# Mutating a minibinder against uracil phosphoribosyltransferase

The target was uracil phosphoribosyltransferase.

Target sequence: MPIEDRDDAHVITHALAKHTLSELRSDETDQVAFRNGLVELGRLCGYEIIDGMMDTEYVSITTPLAETTGEVVKGLDDVVIVNVLRAATPFVEGLVEAFPHARQGVISAGRDEAAGMNEDGEFPITVDYVKLPDIDADDTVIVADPILATGSTMVAVLEEVLEQGTPERLVVLSAVSAPPGLARVNDSIPSADVLTVSVDERLDEDGYIVPGVGDAGDRAFGT

Starting binder sequence: MILYKIGRSMYFRDDDGNEYLLFVGPFNDGYMALFIQTGFDGDPIDVILDEDQLDELEDIQEDFEDDLETEDPDDALEDWKDDVEDHLEEAAQ

Computed backbone of the complex, before any changes:
């Protein structure tokens, strides 16, 4: 089973996804390999979303030789992928390979690192930019961020998505998640399904996932 | 300097640490082109392109990649920024 259920998340267990994540974890993986790994992981996760979450149906098909039936995936033309800038960009490129007809949105949001976490484990969040296509009840929306740490940024992003419209399916896709982030998303946006390749042990005192992959933006872009 | 191409999109960071994203992707009708300087307070430039306008933007991107190989990077960056902004402004009309 490539997707396994937890109470708080759906875990992607495809062997190649886990292999790719192991490469991303290594501090010896350089910037180019890190970006390429994120692309590959995004593509693999996209395939797992199709196989594990989307419905199929049988349709009539006329080939050059005969009438037959074929199985098709329902709703491939009704997918919206939301890129949570900037670390998600290569991850989203991989998703686009799995969903080539998906419309795309962009949200720039971030935490005020200088302020640190408050007593409730939250960072102040600024949403700097929102550009979303139309979202309606036929859509599957995939909000992609390789890191789901405290969940504060993701909740802010999901609120922006839900202001745009209410989709049939709202999916949060991450590579690594921490239990506090899973809890915050599930508590705040219960309509969202979180898919992740790994649920890691904990957050450190600065809100980074341990063991994690480090800062995904810094690793991907060389900062 | 870092140049990073992602499908039709491009991320660029100059030596001063300024980050630029030209994002291009399918939208409602046509293609969204979004030009943003990350960490900049102003609103990004965004417009919906048809296929001909997308092809022209792709030519601008190819010219920038070539210019980075043959010209002073600061000059190439300024020319690219001007060309992208001009094209997106014309397409918005």
């Amino acid at each position: 089973m490539p997707i396994e259920d937890r109470d708080d998340a759906h875990v992607i267990t495809h062997a190649l996804a886990k292999h790719t994540l192991s490469e991303l974890r290594s501090d010896e993986t350089d910037q180019v390999a890190f970006r390429n790994g994120l692309v590959e992981l995004g593509r693999l996760c996209g395939y797992e979303i199709i196989d594990g979450m989307m419905d199929t149906e049988y349709v009539s098909i006329t080939t050059p030789l005969a009438e037959t039936t074929g199985e098709v995936v329902k709703g491939l033309d009704d997918v919206v992928i939301v890129n949570v800038l900037r670390a998600a960009t290569p991850f989203v490129e991989g998703l686009v390979e799995a969903f080539p007809h998906a419309r795309q949105g962009v949200i720039s949001a971030g935490r005020d690192e200088a302020a640190g976490m408050n007593e409730d484990g939250e960072f102040p969040i600024t949403v700097d930019y929102v550009k979303l296509p139309d979202i309606d009840a036929d859509d599957t929306v995939i909000v992609a961020d390789p890191i789901l740490a405290t969940g504060s940024t993701m909740v802010a992003v999901l609120e922006e998505v839900l202001e745009q419209g209410t989709p049939e399916r709202l999916v949060v896709l991450s590579a690594v998640s921490a239990p506090p982030g899973l809890a915050r998303v599930n508590d705040s946006i219960p309509s969202a399904d979180v898919l992740t390749v790994s649920v890691d042990e904990r957050l450190d005192e600065d809100g980074y996932i341990v063991p994690g992959v480090g800062d995904a933006g810094d690793r991907a872009f060389g900062t | 300097m870092i140049l990073y191409k992602i499908g039709r999109s491009m991320y660029f960071r100059d030596d001063d640490g300024n980050e630029y994203l030209l994002f291009v992707g399918p939208f409602n009708d046509g293609y969204m082109a979004l030009f943003i300087q990350t960490g900049f307070d102003g609103d990004p430039i965004d417009v919906i392109l048809d296929e001909d306008q997308l092809d022209e933007l792709e030519d601008i991107q190819e010219d920038f990649e070539d210019d980075l190989e043959t010209e002073d990077p600061d000059d190439a960056l300024e020319d690219w920024k001007d060309d992208v902004e001009d094209h997106l402004e014309e397409a918005a009309q």

All structures and outcomes below were computed from predictions of the binding interface, not measured.

## Step 1. Tyr11→Leu

Binder Tyr11, in the second strand, rested against target Phe221. With leucine there, predicted affinity was about level with the start, which was retained. Leu11 also reached Phe221, suggesting that this contact did not require an aromatic ring.

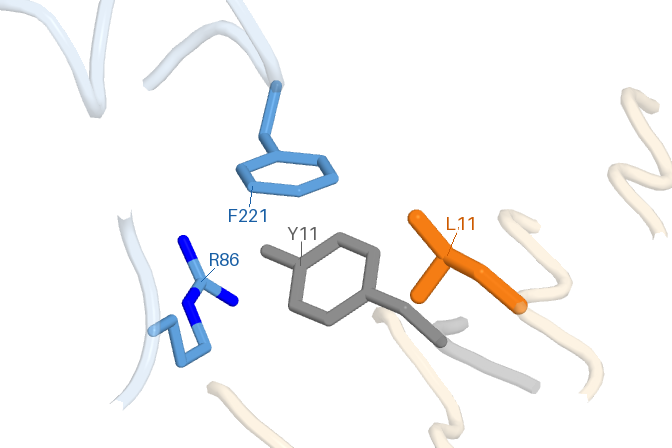
Tyr11→Leu near target Arg86 and Phe221, with the old side chain gray, the new one orange and target residues blue. In every panel, a dashed line is a polar contact in that particular model; the description keeps to bonds found in a majority of the models.

## Step 2. Leu21→Phe

Binder Leu21, in the third strand, touched target Leu85. Against the starting design, Leu21→Phe was predicted to bind more strongly and was carried forward. Phe21 kept Leu85 and added target Arg86 and Thr89, so the larger ring probably covered surface beyond leucine's reach.

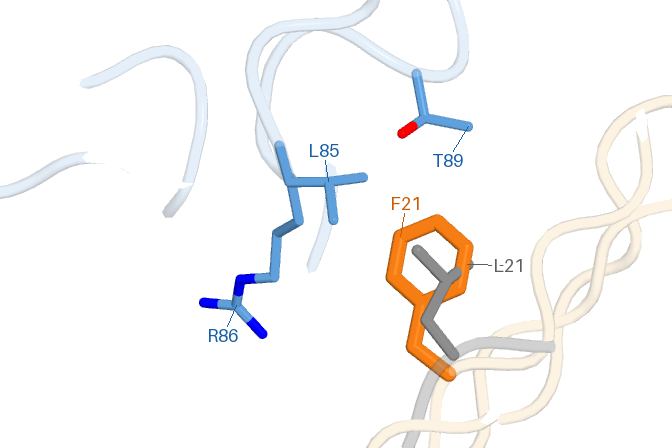
Leu21→Phe beside target Leu85, Arg86 and Thr89.

## Step 3. Pro26→Tyr + Asn28→Arg

Binder Pro26, in the third strand, shared a backbone hydrogen bond with target Gln104. In the following loop, Asn28 lay against target Pro133 and Asp134 and bonded to the latter's backbone. These mutations were expected to lower affinity and were dropped.

The Gln104 bond survived, but both new side chains met target Arg103, and the contacts of Asn28 were gone. That loss, or repulsion between the arginines, may have been responsible.

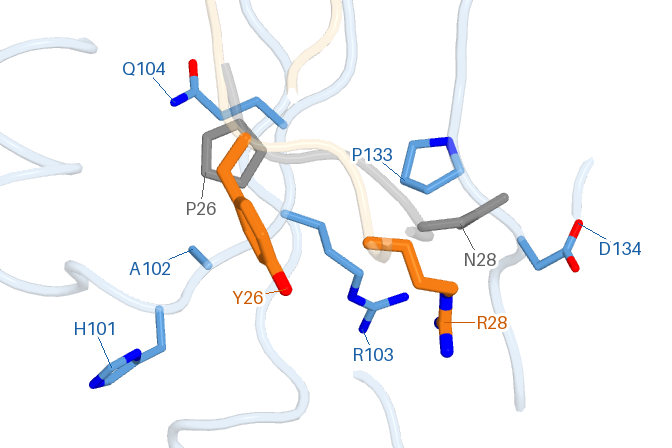
Pro26→Tyr + Asn28→Arg with target Arg103, Gln104, Pro133 and Asp134.

## Step 4. Pro26→Leu + Phe27→Ile

Binder Pro26 nestled against target Gln104, while its neighbor Phe27 spanned target Lys131, Leu132 and Pro133. In the modelled complex, this variant bound less favorably than the best design so far. Leu26 retained only the backbone bond to Gln104, and Ile27 missed Leu132. Looser packing at either position could explain the decline.

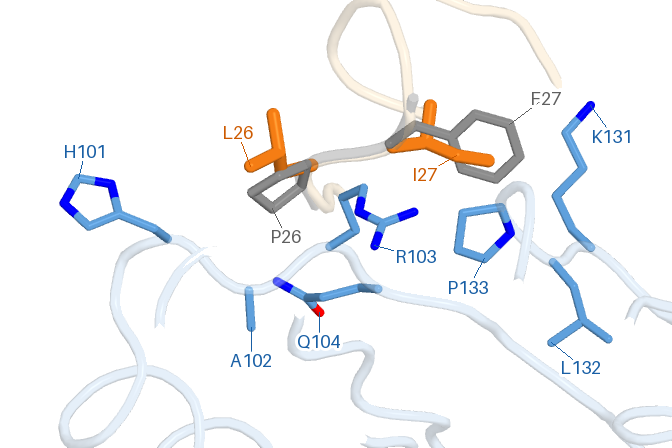
Pro26→Leu + Phe27→Ile with target Gln104, Lys131, Leu132 and Pro133.

## Step 5. Gly7→Pro

Gly7, in a binder loop, only grazed target Glu93. The computed effect of proline on binding was unfavorable. Pro7 made fuller contact with Glu93, and binder Tyr4 gained a hydrogen bond to it, but binder Ile6 lost target Thr89, and binder Phe23 exchanged target Gln104 and Val106 for Leu85. Proline's restricted backbone may have altered how the strands sat on the target.

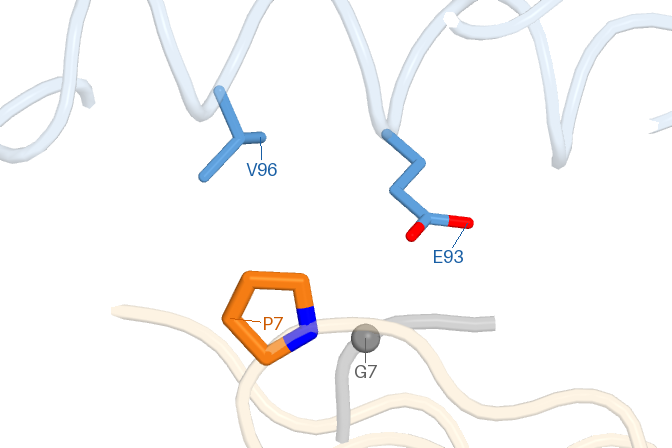
Gly7→Pro near target Glu93 and Val96.

## Step 6. Pro26→Arg + Met32→Leu

Binder Pro26 adjoined target Gln104, and Met32, in the binder's fourth strand, touched target Val106 and Lys131. The variant gained predicted affinity and became the best design so far.

Arg26 preserved the backbone bond and reached target His101, while Leu32 kept only Lys131. The long arginine side chain may have supplied useful packing, although neither mutation was tested alone.

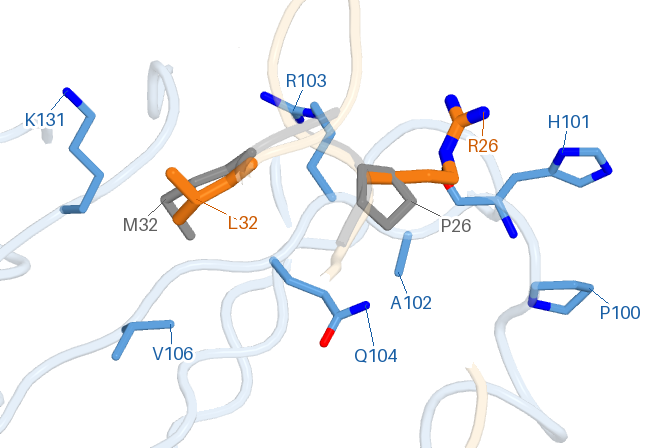
Pro26→Arg + Met32→Leu with target His101, Gln104, Val106 and Lys131.

## Step 7. Tyr4→Leu + Asp46→Leu

Binder Tyr4, in the first strand, leaned on target Arg35, and binder Asp46, in the fifth, hydrogen-bonded to target Tyr129. Compared with the best design so far, predicted binding was far weaker.

The binder shifted, and its Ile6 and Phe21 lost contacts, though others formed elsewhere. Leu4 found no stable partner, and Leu46 touched Tyr129 without bonding to it. Removing that polar link may have encouraged the shift, but the two mutations' effects could not be separated.

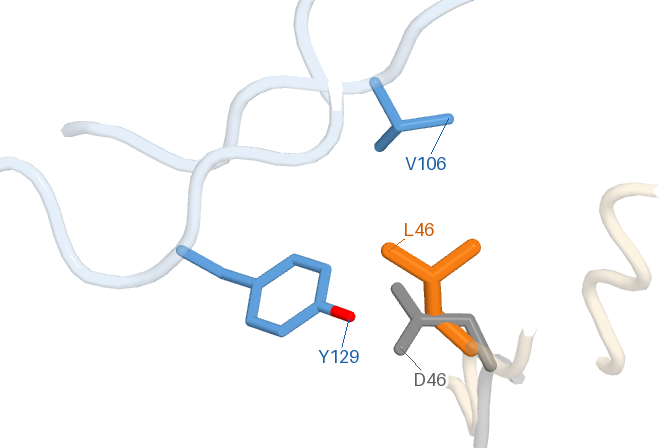
Asp46→Leu near target Val106 and Tyr129, with the old binder superimposed on the new pose.

## Step 8. Phe27→Tyr + Trp80→Phe

Binder Phe27 lay along target Lys131 to Pro133, whereas Trp80, in the binder's second helix, had no consistent target contact. This pair was expected to lower affinity greatly. The variant could not be placed reliably on the target, so no contacts explained the result.

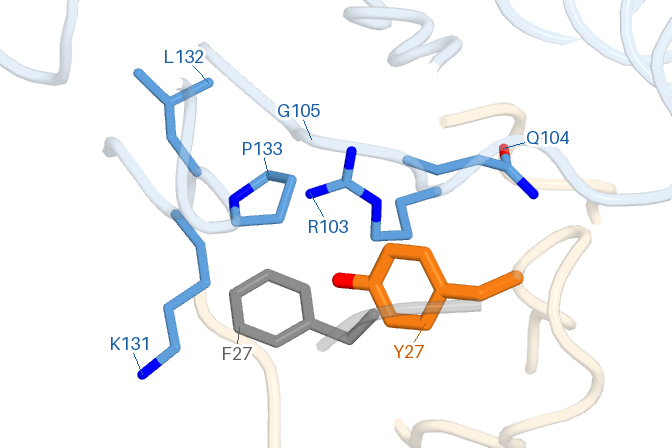
Phe27→Tyr near target Lys131, Leu132 and Pro133, with the variant superimposed on the earlier design's pose.

## Step 9. Tyr11→Met + Pro44→Val

Binder Tyr11 touched target Phe221, and Pro44, in a binder loop, touched target Tyr129. In the model, the variant bound about as favorably as the best design so far and was not adopted. Both replacements kept the same partners, and binder Arg26 added target Arg103. Other nonpolar side chains apparently sufficed beside these aromatic rings.

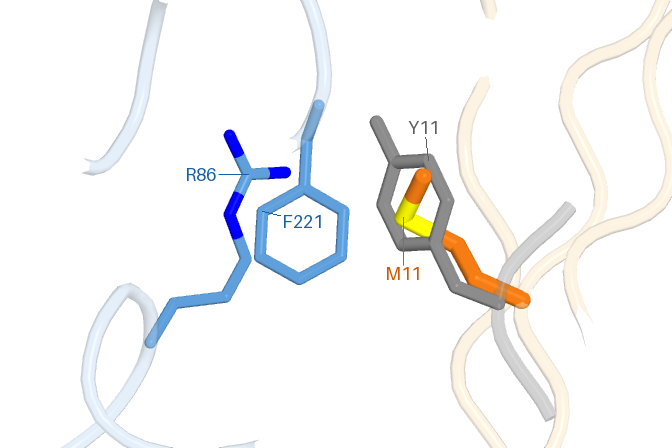
Tyr11→Met near target Arg86 and Phe221.

## Step 10. Phe27→Met + Leu34→Ile

Binder Phe27 covered target Lys131 to Pro133, and binder Leu34, in the fourth strand, contacted target Val106 and Tyr129. The predicted effect was strongly unfavorable.

Ile34 kept its partners, but Met27 lost Lys131, and binder Asn28 lost Pro133. Flexible methionine may have supported this loop less well than a flat ring, although isoleucine's different branching could also have mattered.

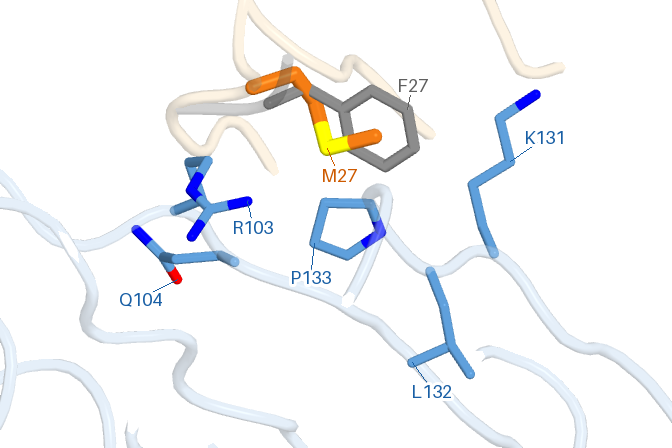
Phe27→Met beside target Lys131, Leu132 and Pro133.

## Step 11. Tyr4→Ala + Thr38→Asn

Binder Tyr4 rested on target Arg35, while Thr38, in a binder loop, had no lasting target contact. Predicted affinity rose, and both mutations were carried forward.

Ala4 still touched Arg35, and Asn38 remained unengaged. Binder Ile2 gained target Gln31, and binder Phe40 gained target Ser108 and Asp128, while binder Leu34 and Pro44 left target Val106 and Tyr129, respectively. The smaller alanine or the altered loop may have let the binder settle more favorably.

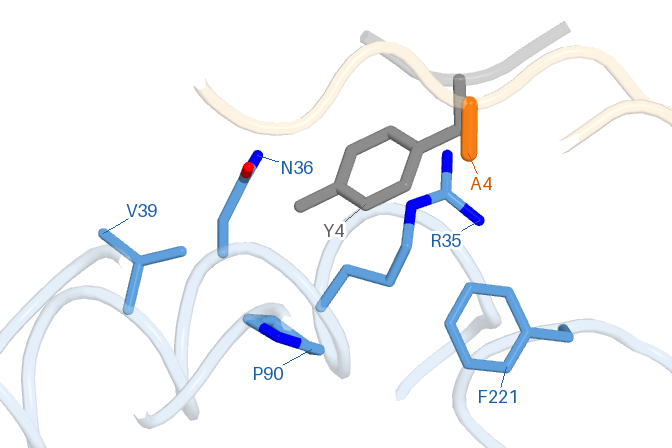
Tyr4→Ala near target Arg35, Pro90 and Phe221.

## Step 12. Phe27→Tyr

Binder Phe27 still met target Lys131, Leu132 and Pro133. Relative to the best design so far, tyrosine gave roughly equivalent predicted binding, so phenylalanine stayed.

Tyr27 kept those partners and added a hydrogen bond to the Leu132 backbone, perhaps offset by the cost of taking its hydroxyl out of water. Although the background had changed, this tolerance implicated Trp80→Phe in step 8, possibly through an effect on the binder's fold.

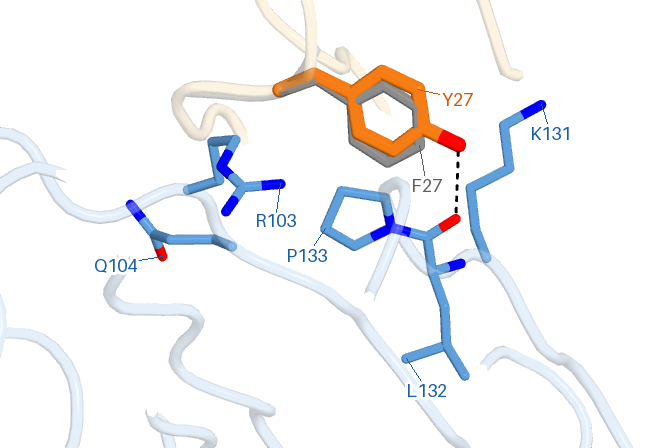
Phe27→Tyr beside target Lys131, Leu132 and Pro133.

## Step 13. Arg13→Gln + Asp46→Tyr

Binder Arg13, in the second strand, hydrogen-bonded to the backbone of target Phe221 and Gly222 and touched Thr223. Binder Asp46 bonded to target Tyr129. Replacing both was expected to reduce affinity sharply. No dependable arrangement of the complex emerged, so disruption of these polar links was only a plausible cause.

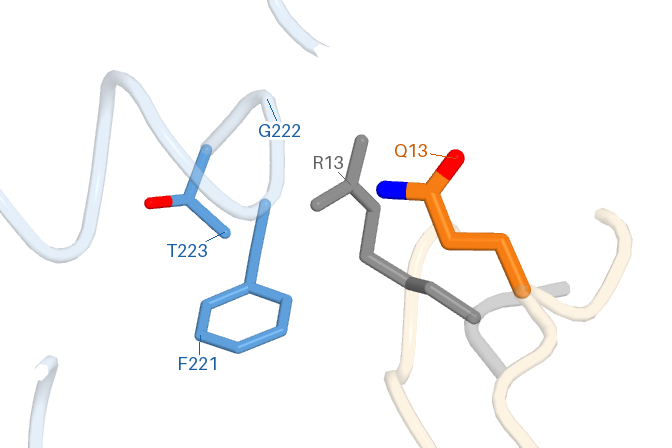
Arg13→Gln near target Phe221, Gly222 and Thr223, with the variant overlaid on the earlier design's pose.

## Step 14. Ile6→Thr + Leu32→Trp

Binder Ile6, in the first strand, sat among target Thr89, Pro90, Glu93 and Phe221, and binder Leu32 touched target Lys131. The modelled variant bound far less favorably than the best design so far.

Thr6 lost Thr89 and Phe221, and binder Arg13 lost its bond to Phe221. Trp32 added target Val106 and Tyr129, and binder Asp46 formed a salt bridge with Lys131, yet these gains did not compensate. Threonine may have been too small and polar, or tryptophan too bulky.

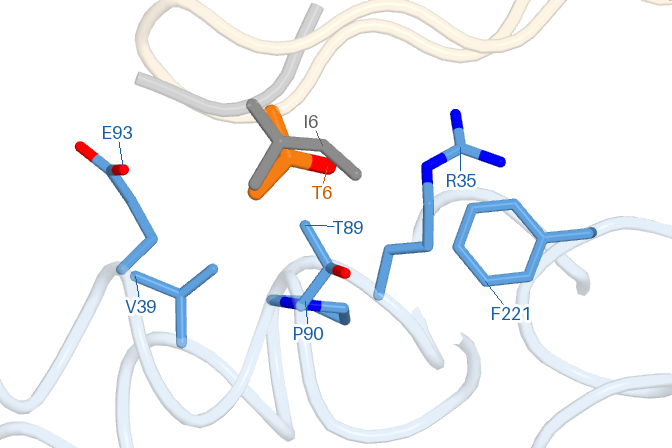
Ile6→Thr among target Thr89, Pro90, Glu93 and Phe221.

## Step 15. Arg13→Lys + Asp46→Gln

Binder Arg13 bonded to the target backbone at Phe221 and Gly222, and binder Asp46 to target Tyr129. The computed effect was highly unfavorable, and the binder's placement became uncertain. Lysine preserved the positive charge but lacked arginine's broad hydrogen-bonding group, while glutamine removed a negative charge and added length. Either difference could have been responsible.

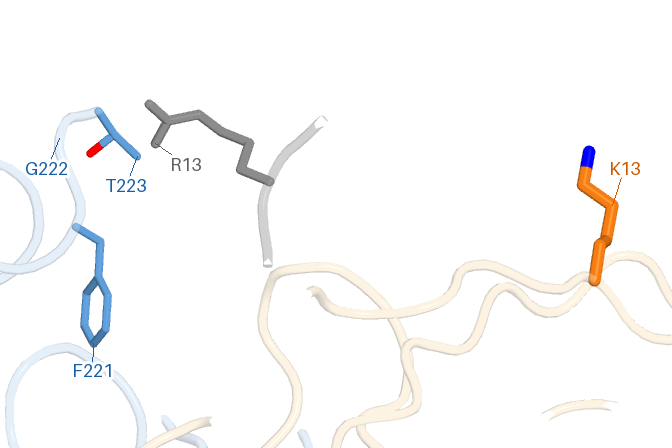
Arg13→Lys near target Phe221, Gly222 and Thr223, with the variant overlaid on the earlier design's pose.

## Step 16. Gly7→Asn

Binder Gly7 lightly brushed target Glu93. The asparagine variant lost predicted affinity. Asn7 hydrogen-bonded to Glu93, but contacts along the binder's first strand rearranged, and binder Arg13 lost its bond to target Phe221. Together with the proline result, this suggested that the loop benefited from glycine's small size or backbone freedom.

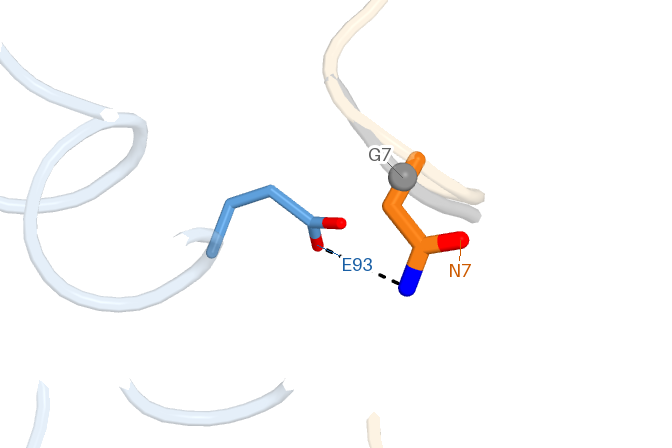
Gly7→Asn beside target Glu93.

## The resulting design

The best design overall carried Tyr4→Ala + Leu21→Phe + Pro26→Arg + Met32→Leu + Thr38→Asn. It was predicted to bind far better than the start, with a confidently modelled interface.

Final binder sequence: MILAKIGRSMYFRDDDGNEYFLFVGRFNDGYLALFIQNGFDGDPIDVILDEDQLDELEDIQEDFEDDLETEDPDDALEDWKDDVEDHLEEAAQ

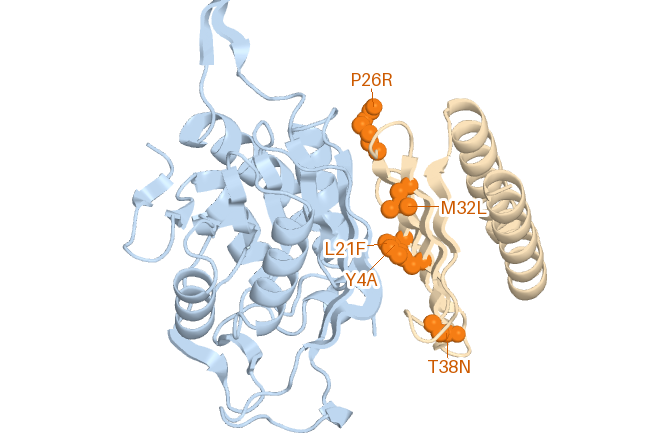
The final complex, with the target pale blue, the binder pale orange and side chains that differ from the start as orange spheres.

## What the predictions favored for this target

The predictions favored nonpolar side chains across the binder's strands: Ile6 against target Thr89, Pro90 and Phe221, Phe23 against target Val106, and Leu34 against target Tyr129. Binder Phe21, against target Leu85 and Thr89, was the only improvement isolated by a single mutation. Binder position 27 did best with an aromatic ring along target Lys131 to Pro133, whereas position 11 accepted tyrosine, leucine or methionine.

The favored designs also kept hydrogen bonds from binder Arg13 to the target backbone around Gly222, from binder Asn28 to the backbone of target Asp134, from binder Asp46 to target Tyr129, and between the backbones of binder position 26 and target Gln104. Evidence for these came from paired mutations, as did that for binder Arg26 with Leu32 and Ala4 with Asn38.

The predictions argued against replacing binder Gly7 and, less directly, against altering binder Trp80, making position 6 polar or placing arginine at position 28 near target Arg103. A new local contact often failed to help when established contacts were lost elsewhere.